Mutational analysis of a minibinder against a dirigent protein

The target was a dirigent protein from Amborella trichopoda.

Target sequence: MRGHSTAMAVAVLLLFSSHMATSNTESWREILGLQKEKVSHLHFYFHDVITGKNPTSIAVAGANTTLTSPTFFGLVNVVDNTLTKGPKPTSKLIGRGQGFFASSSQSEISFFMAINFVFMEGKFNGSTLTMVGRNPIMHKEREMTVVGGSGAFRLARGYAIAKTFVSDLRTKNAIVEYHITVIHF

Starting minibinder sequence: SISSFLKGPKGLRDFQFAVYDRILVPMFVQKYGPDNPLTKKAKRKVESGDDDDDDDEPLVIKNE

All structures and effects on binding described here came from computation, not from measurement.

The first trial combined Phe15 to Ile, Ile23 to Trp and Phe28 to Leu, and the design ranked far worse than the start. All three binder positions lay in the second helix, where Phe15 had rested on target Gly62, Thr66, Leu67 and Leu75, Ile23 on target Phe72, and Phe28 on target Leu169. The variant could not be placed reliably on the target, so the damage could not be traced to any one mutation. The starting design remained the incumbent, the best design so far.

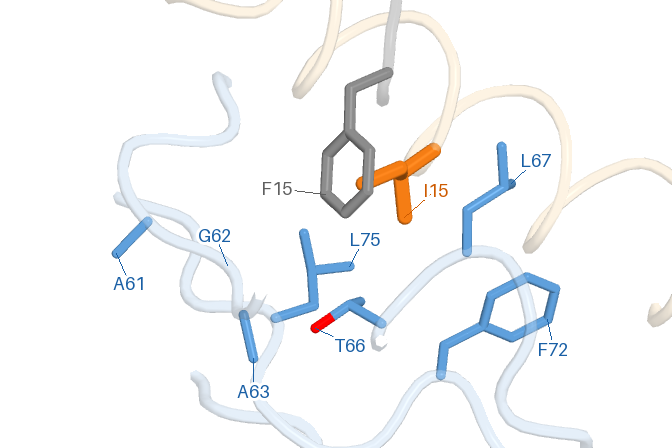
Binder Phe15 to Ile near target Thr66, Leu67 and Leu75, with the old side chain in gray, the new one in orange and target residues in blue. Each close-up shows one of several predicted models, with close polar atoms joined by dashes; the discussion ignores those that don't recur across predictions.

Phe5 to Lys, Phe15 to Leu and Lys62 to Arg together raised predicted affinity, and all three were carried forward. Leu15 gave up target Gly62 but stayed against Thr66, Leu67 and Leu75, a largely nonpolar patch suited to leucine, which binder Val19 now also reached at Leu75. In the binder's strand, Arg62 settled against target Val166, which the lysine had only grazed. Position 5 made no lasting target contact in either form. The share of each mutation was not resolved.

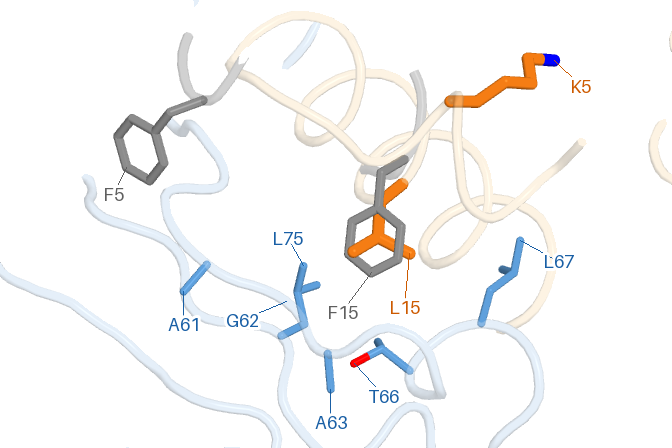
Binder Phe15 to Leu and Phe5 to Lys, with target Thr66, Leu67 and Leu75.

With Val60 to Asp, predicted affinity fell. The binder's valine had packed against target Asp168, whereas the aspartate only skimmed target residues 166 to 168. A carboxylate beside another acid, combined with aspartate's low preference for strands, probably explained the loss. Val60 was kept.

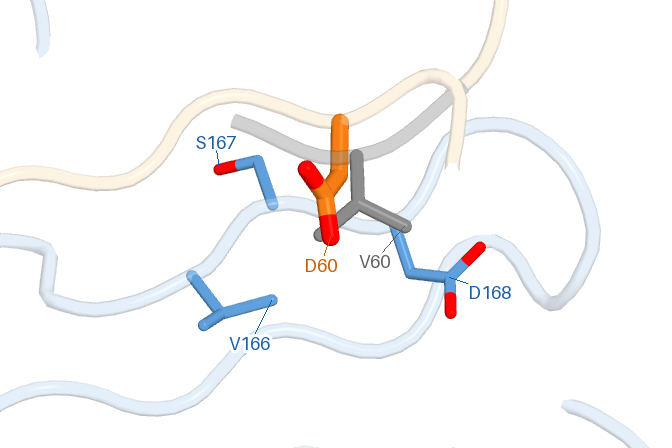
Binder Val60 to Asp beside target Val166, Ser167 and Asp168.

A variant carrying Met27 to Tyr, Leu59 to Phe and Val60 to Tyr ranked far worse than the incumbent. Binder Met27 had lain against target Ile137 and Met138, Leu59 had met target Leu169 through both packing and a backbone hydrogen bond, and Val60 had covered target Asp168. Three aromatic rings may have crowded these sites, but no dependable bound structure emerged to test that idea.

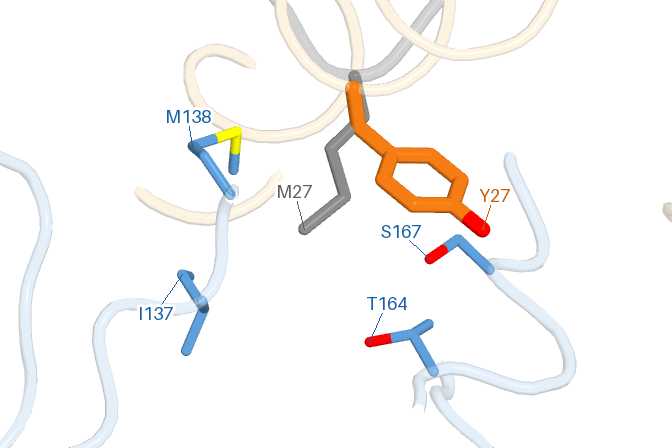
Binder Met27 to Tyr near target Ile137 and Met138.

Tyr20 to Trp, paired with Glu64 to Asp, left predicted affinity about the same and was not adopted. The tryptophan lost the tyrosine's hydrogen bonds to target Asp48 and Asn77, kept its contact with Ile50 and Lys172, and extended to Phe111 and Ile137. At the binder's C-terminus, the shorter Asp64 drew back from target Phe165. The added nonpolar contact may have offset these losses.

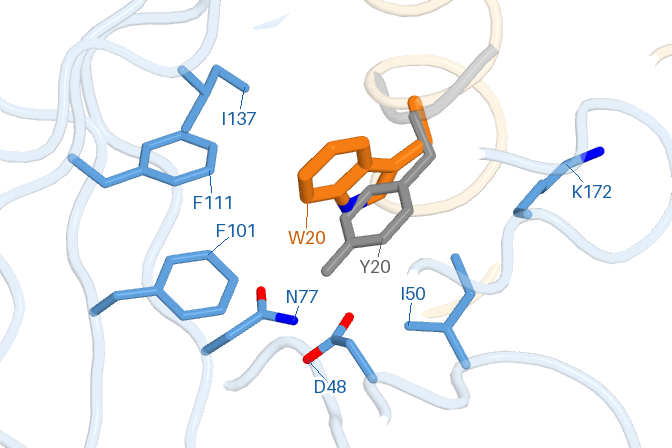
Binder Tyr20 to Trp among target Asp48, Ile50, Asn77, Phe111, Ile137 and Lys172.

Arg13 to Lys made little difference to the ranking, and the arginine stayed. It had only brushed target Gly52, and the lysine came just as lightly against target Ile50. An exchange that conserved charge at such a marginal contact apparently mattered little.

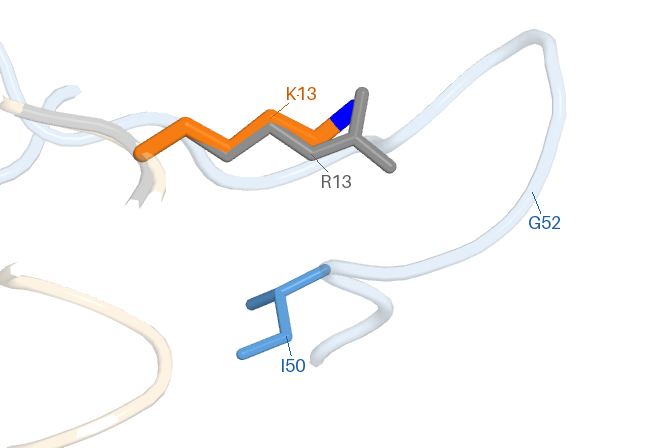
Binder Arg13 to Lys near target Ile50 and Gly52.

After Leu15 to Ile, Asp21 to Trp and Glu64 to Lys, predicted affinity was far lower. The model gave no trustworthy arrangement of the complex. Tryptophan could not replace the salt bridge from binder Asp21 to target Lys172, and the lysine reversed the charge next to target Phe165. Isoleucine at position 15 had now appeared in two such variants. Its branching close to the backbone may have suited the helix and target Leu67 less well than leucine did, although it was never tested alone.

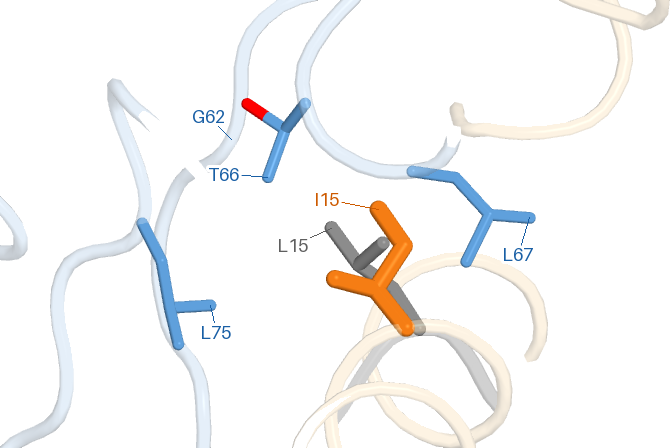
Binder Leu15 to Ile against target Thr66, Leu67 and Leu75.

The Arg22 to Met variant ranked about level with the incumbent, which was retained. Methionine lay against target Leu67 and Phe72 just as arginine had. This suggested that the binder used the long nonpolar stem of this side chain more than its charge.

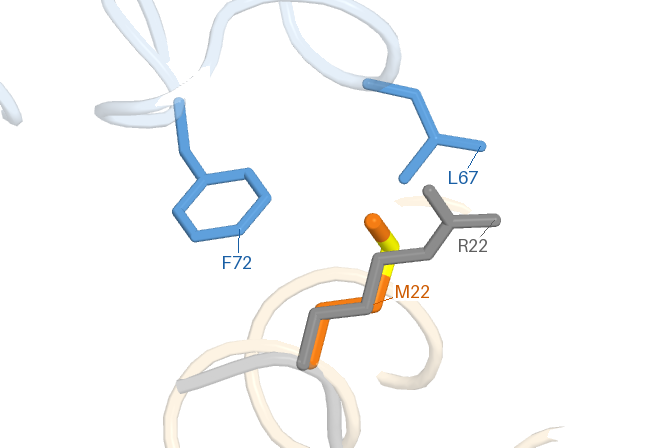
Binder Arg22 to Met beside target Leu67 and Phe72.

Predicted affinity rose with Lys45 to Phe, which became part of the incumbent. From the binder's third helix, the lysine had touched target Leu169, while the phenylalanine covered both Leu169 and Arg170. Binder Phe28 also regained contact with Leu169. The ring probably buried this leucine more effectively, and it removed a positive charge near target Arg170 and Lys172.

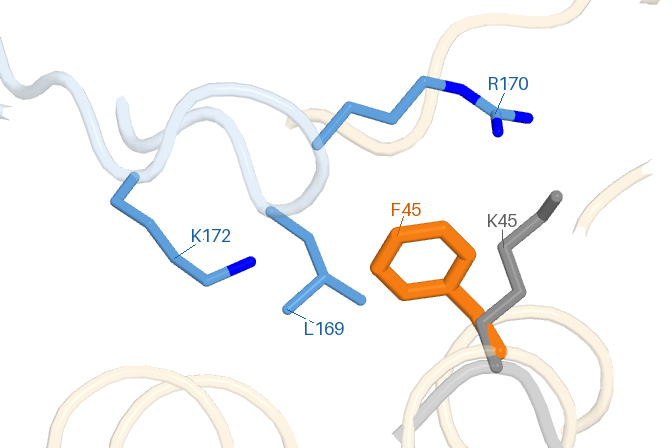
Binder Lys45 to Phe with target Leu169, Arg170 and Lys172.

Phe17 to Tyr had no appreciable effect on predicted affinity. Either ring, projecting from the binder's second helix, sat against target Ile50, Thr51 and Lys172. The added hydroxyl found no hydrogen-bond partner on the target, and Phe17 was kept.

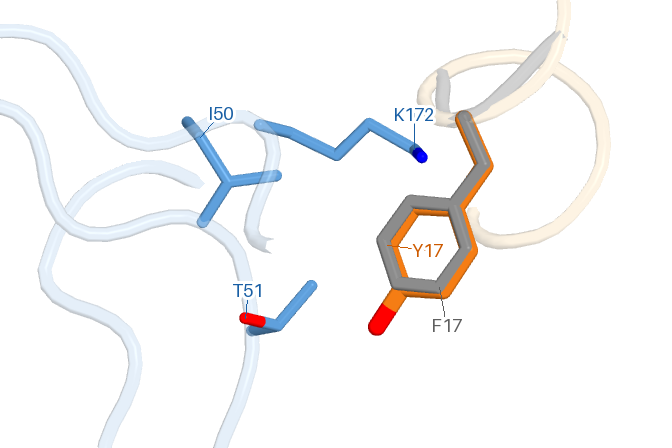
Binder Phe17 to Tyr against target Ile50, Thr51 and Lys172.

The combination of Leu12 to Asn and Leu24 to Ala ranked worse. Binder Leu12 had spanned target Ala59, Val60 and Ala61; the asparagine made a hydrogen bond to the Ala59 backbone but lost Ala61. Ala24 hardly reached target Leu169, whereas Leu24 had packed against both it and Ser167. Binder Tyr20 picked up hydrogen bonds to target Ser167 and the Asp168 backbone, yet the new polar contacts apparently did not repay the lost nonpolar surface.

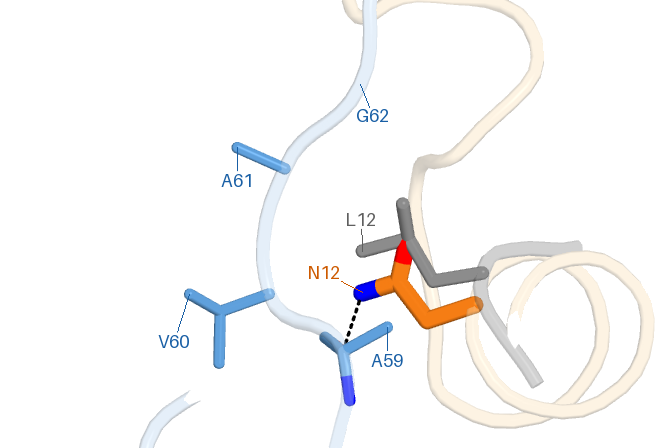
Binder Leu12 to Asn beside target Ala59, Val60 and Ala61.

With Val60 to Ile, the ranking was essentially unchanged and the incumbent stood. Isoleucine preserved the binder's contact with target Asp168. Like valine, and unlike the aspartate tried earlier, it is uncharged and well suited to a strand, which probably made the two interchangeable.

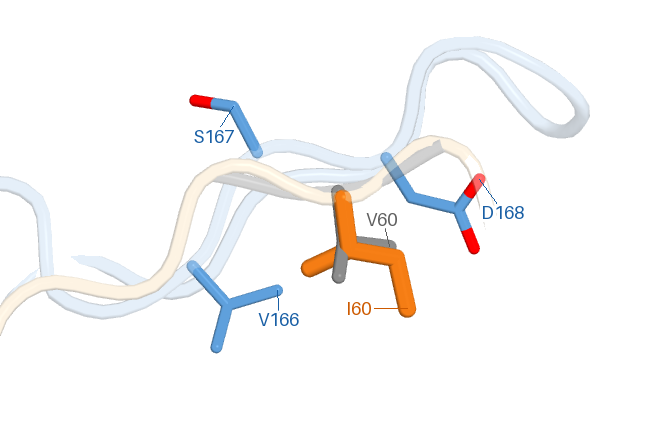
Binder Val60 to Ile beside target Val166, Ser167 and Asp168.

Ala42 to Ile caused a large fall in predicted affinity. The alanine, in the binder's third helix, had been only just in contact with target Leu169, and the isoleucine pressed directly on it. At the same time, binder Phe28 and Val46 lost Leu169, and Phe45 lost target Arg170. The larger side chain seemed to have wedged apart a cluster that already fitted well.

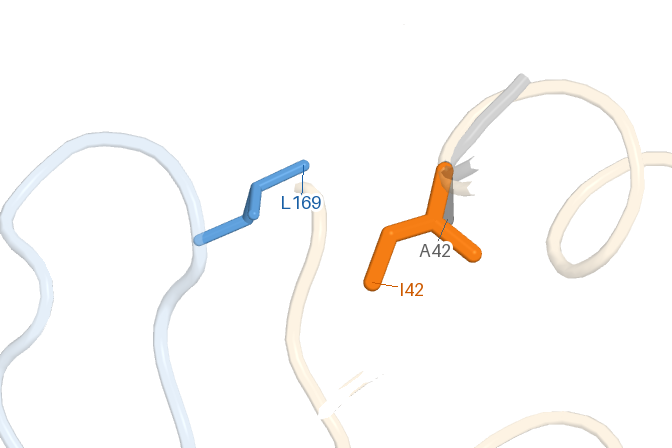
Binder Ala42 to Ile next to target Leu169.

The design with Tyr20 to Ile and Asp54 to Glu ranked better and became the incumbent. Ile20 kept the packing against target Ile50 and Lys172 while giving up the tyrosine's hydrogen bond to Asn77, and binder Ile61 gained side-chain contact with target Ser167. Position 54, in a binder loop, had no persistent target contact before or after. As with Trp20, the hydrogen bond appeared dispensable, and a compact side chain may have let the helix seat better. The two mutations were not separated, however.

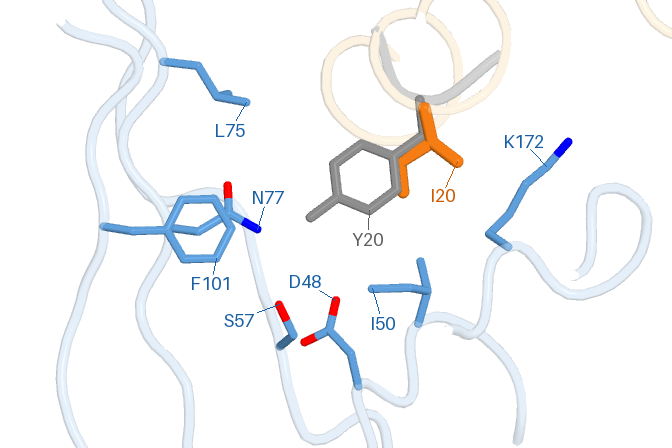
Binder Tyr20 to Ile with target Ile50, Asn77 and Lys172.

Predicted affinity was much lower with Asp21 to Ser and Ile61 to Asp. Serine removed the binder's salt bridge to target Lys172. Asp61 retained the backbone hydrogen bond to target Ser167 but lost the side-chain packing there, and it placed a poor strand former in the segment paired with the target. Either mutation could have accounted for the fall.

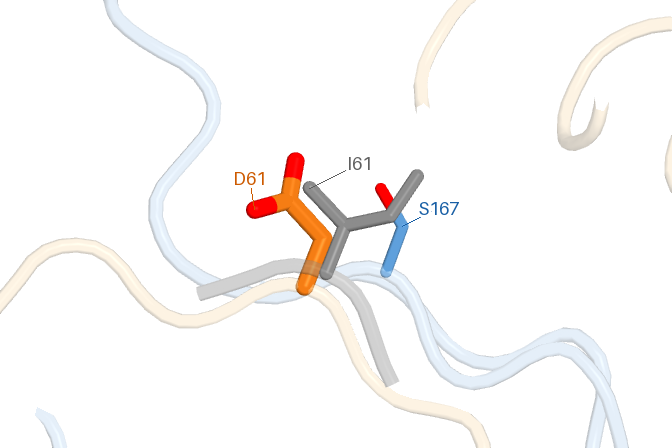
Binder Ile61 to Asp opposite target Ser167.

Ala18 to Leu, Ile23 to Val and Phe45 to Leu jointly lowered predicted affinity. Binder Leu18 touched target Leu67, as the alanine already had. The shorter Val23 held target Ile109 and Ile137 but no longer reached Phe72, and Leu45 kept target Leu169 but lost Arg170. The two reductions in size were the likelier causes, though neither was isolated.

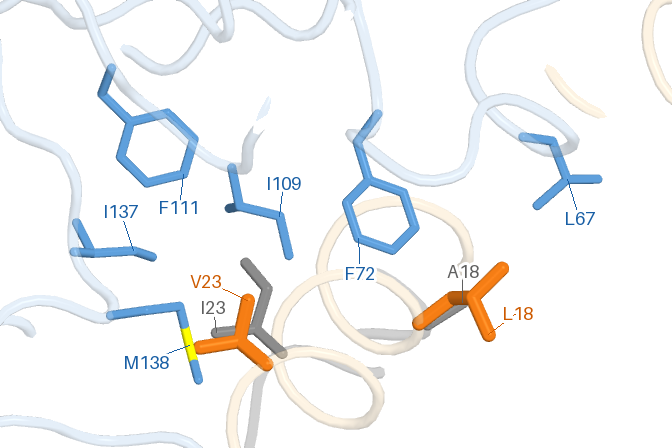
Binder Ile23 to Val and Ala18 to Leu, with target Leu67, Phe72, Ile109 and Ile137.

A trial of Arg22 to Lys, Phe45 to Tyr and Asp50 to Leu ranked about the same as the incumbent and was not carried forward. Lys22 lay against target Leu67 and Phe72 without the hydrogen bond that the arginine had by then formed to the Leu67 backbone. Tyr45 matched the phenylalanine's contacts with target Leu169 and Arg170, consistent with a preference for a ring there. In the binder's loop, Leu50 lost the aspartate's faint contact with target Arg170.

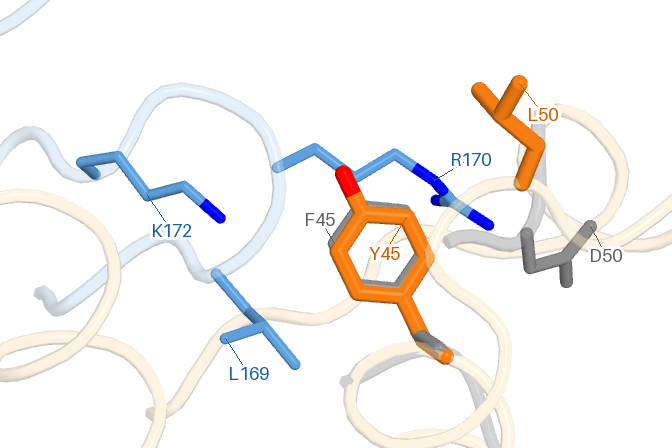
Binder Phe45 to Tyr and Asp50 to Leu, with target Leu169, Arg170 and Lys172.

Gln16 to Tyr together with Val60 to Tyr ranked worse. Binder Tyr16 reached target Leu75 and Asn77 but lost Ile58 and the glutamine's hydrogen bond to the Ser57 backbone. Tyr60 still touched target Asp168, while neighboring Ile61 lost its packing on target Ser167. An amide may have suited the target backbone better than a ring, but Tyr60 had also been present in an earlier lower-ranked variant, so the cause remained uncertain.

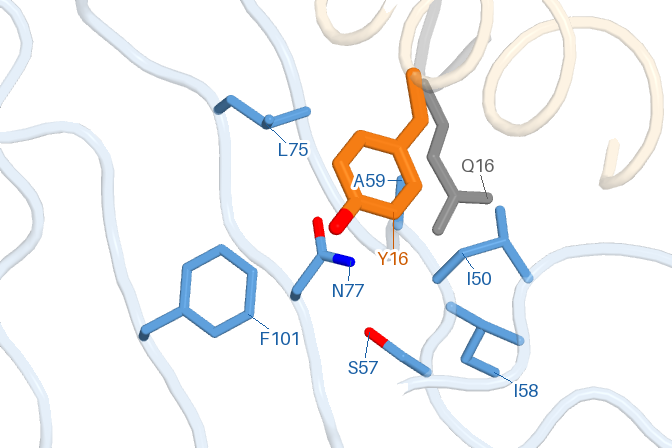
Binder Gln16 to Tyr among target Ile50, Ser57, Ile58, Ala59, Leu75 and Asn77.

The best design overall carried Phe5 to Lys, Phe15 to Leu, Tyr20 to Ile, Lys45 to Phe, Asp54 to Glu and Lys62 to Arg. It ranked far better than the start, and its interface was predicted with confidence.

Final sequence: SISSKLKGPKGLRDLQFAVIDRILVPMFVQKYGPDNPLTKKAKRFVESGDDDDEDDEPLVIRNE

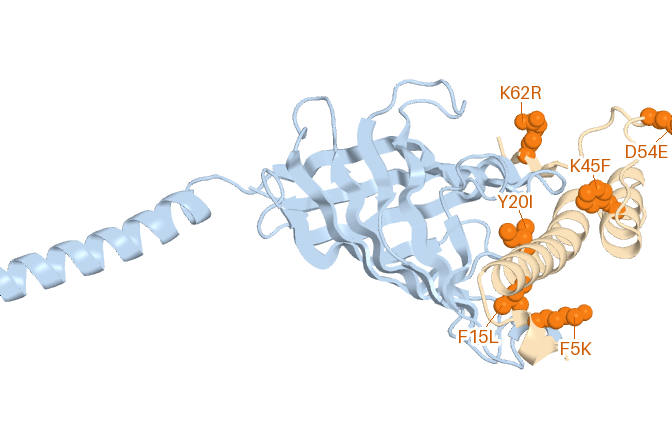
The final complex, with the target in pale blue, the binder in pale orange and side chains that differ from the start as orange spheres.

The predictions favored a binder whose second helix presented mostly nonpolar side chains: Leu12 on target residues 59 to 61, Leu15 on target Leu67 and Leu75, an aromatic residue at 17 and Ile20 on target Ile50, and Ile23 and Met27 around target Ile137. Position 22 accepted several long side chains. The favored designs also kept binder Gln16 against the target Ser57 backbone and binder Asp21 paired with target Lys172.

Target Leu169 was best enclosed by binder Leu24, Phe28, Val46, Leu59 and an aromatic ring at 45, with a small residue at 42. Alongside it, the predictions favored backbone pairing of binder residues 59 to 63 with target residues 164 to 169, with valine or isoleucine at 60 and isoleucine at 61. They argued against bulk at 42 and aspartate at 60. Less certainly, because the mutations came in groups, they also disfavored isoleucine at 15, tyrosine at 16 or 60, aspartate at 61, loss of Asp21, and smaller or more polar replacements for the packed nonpolar side chains.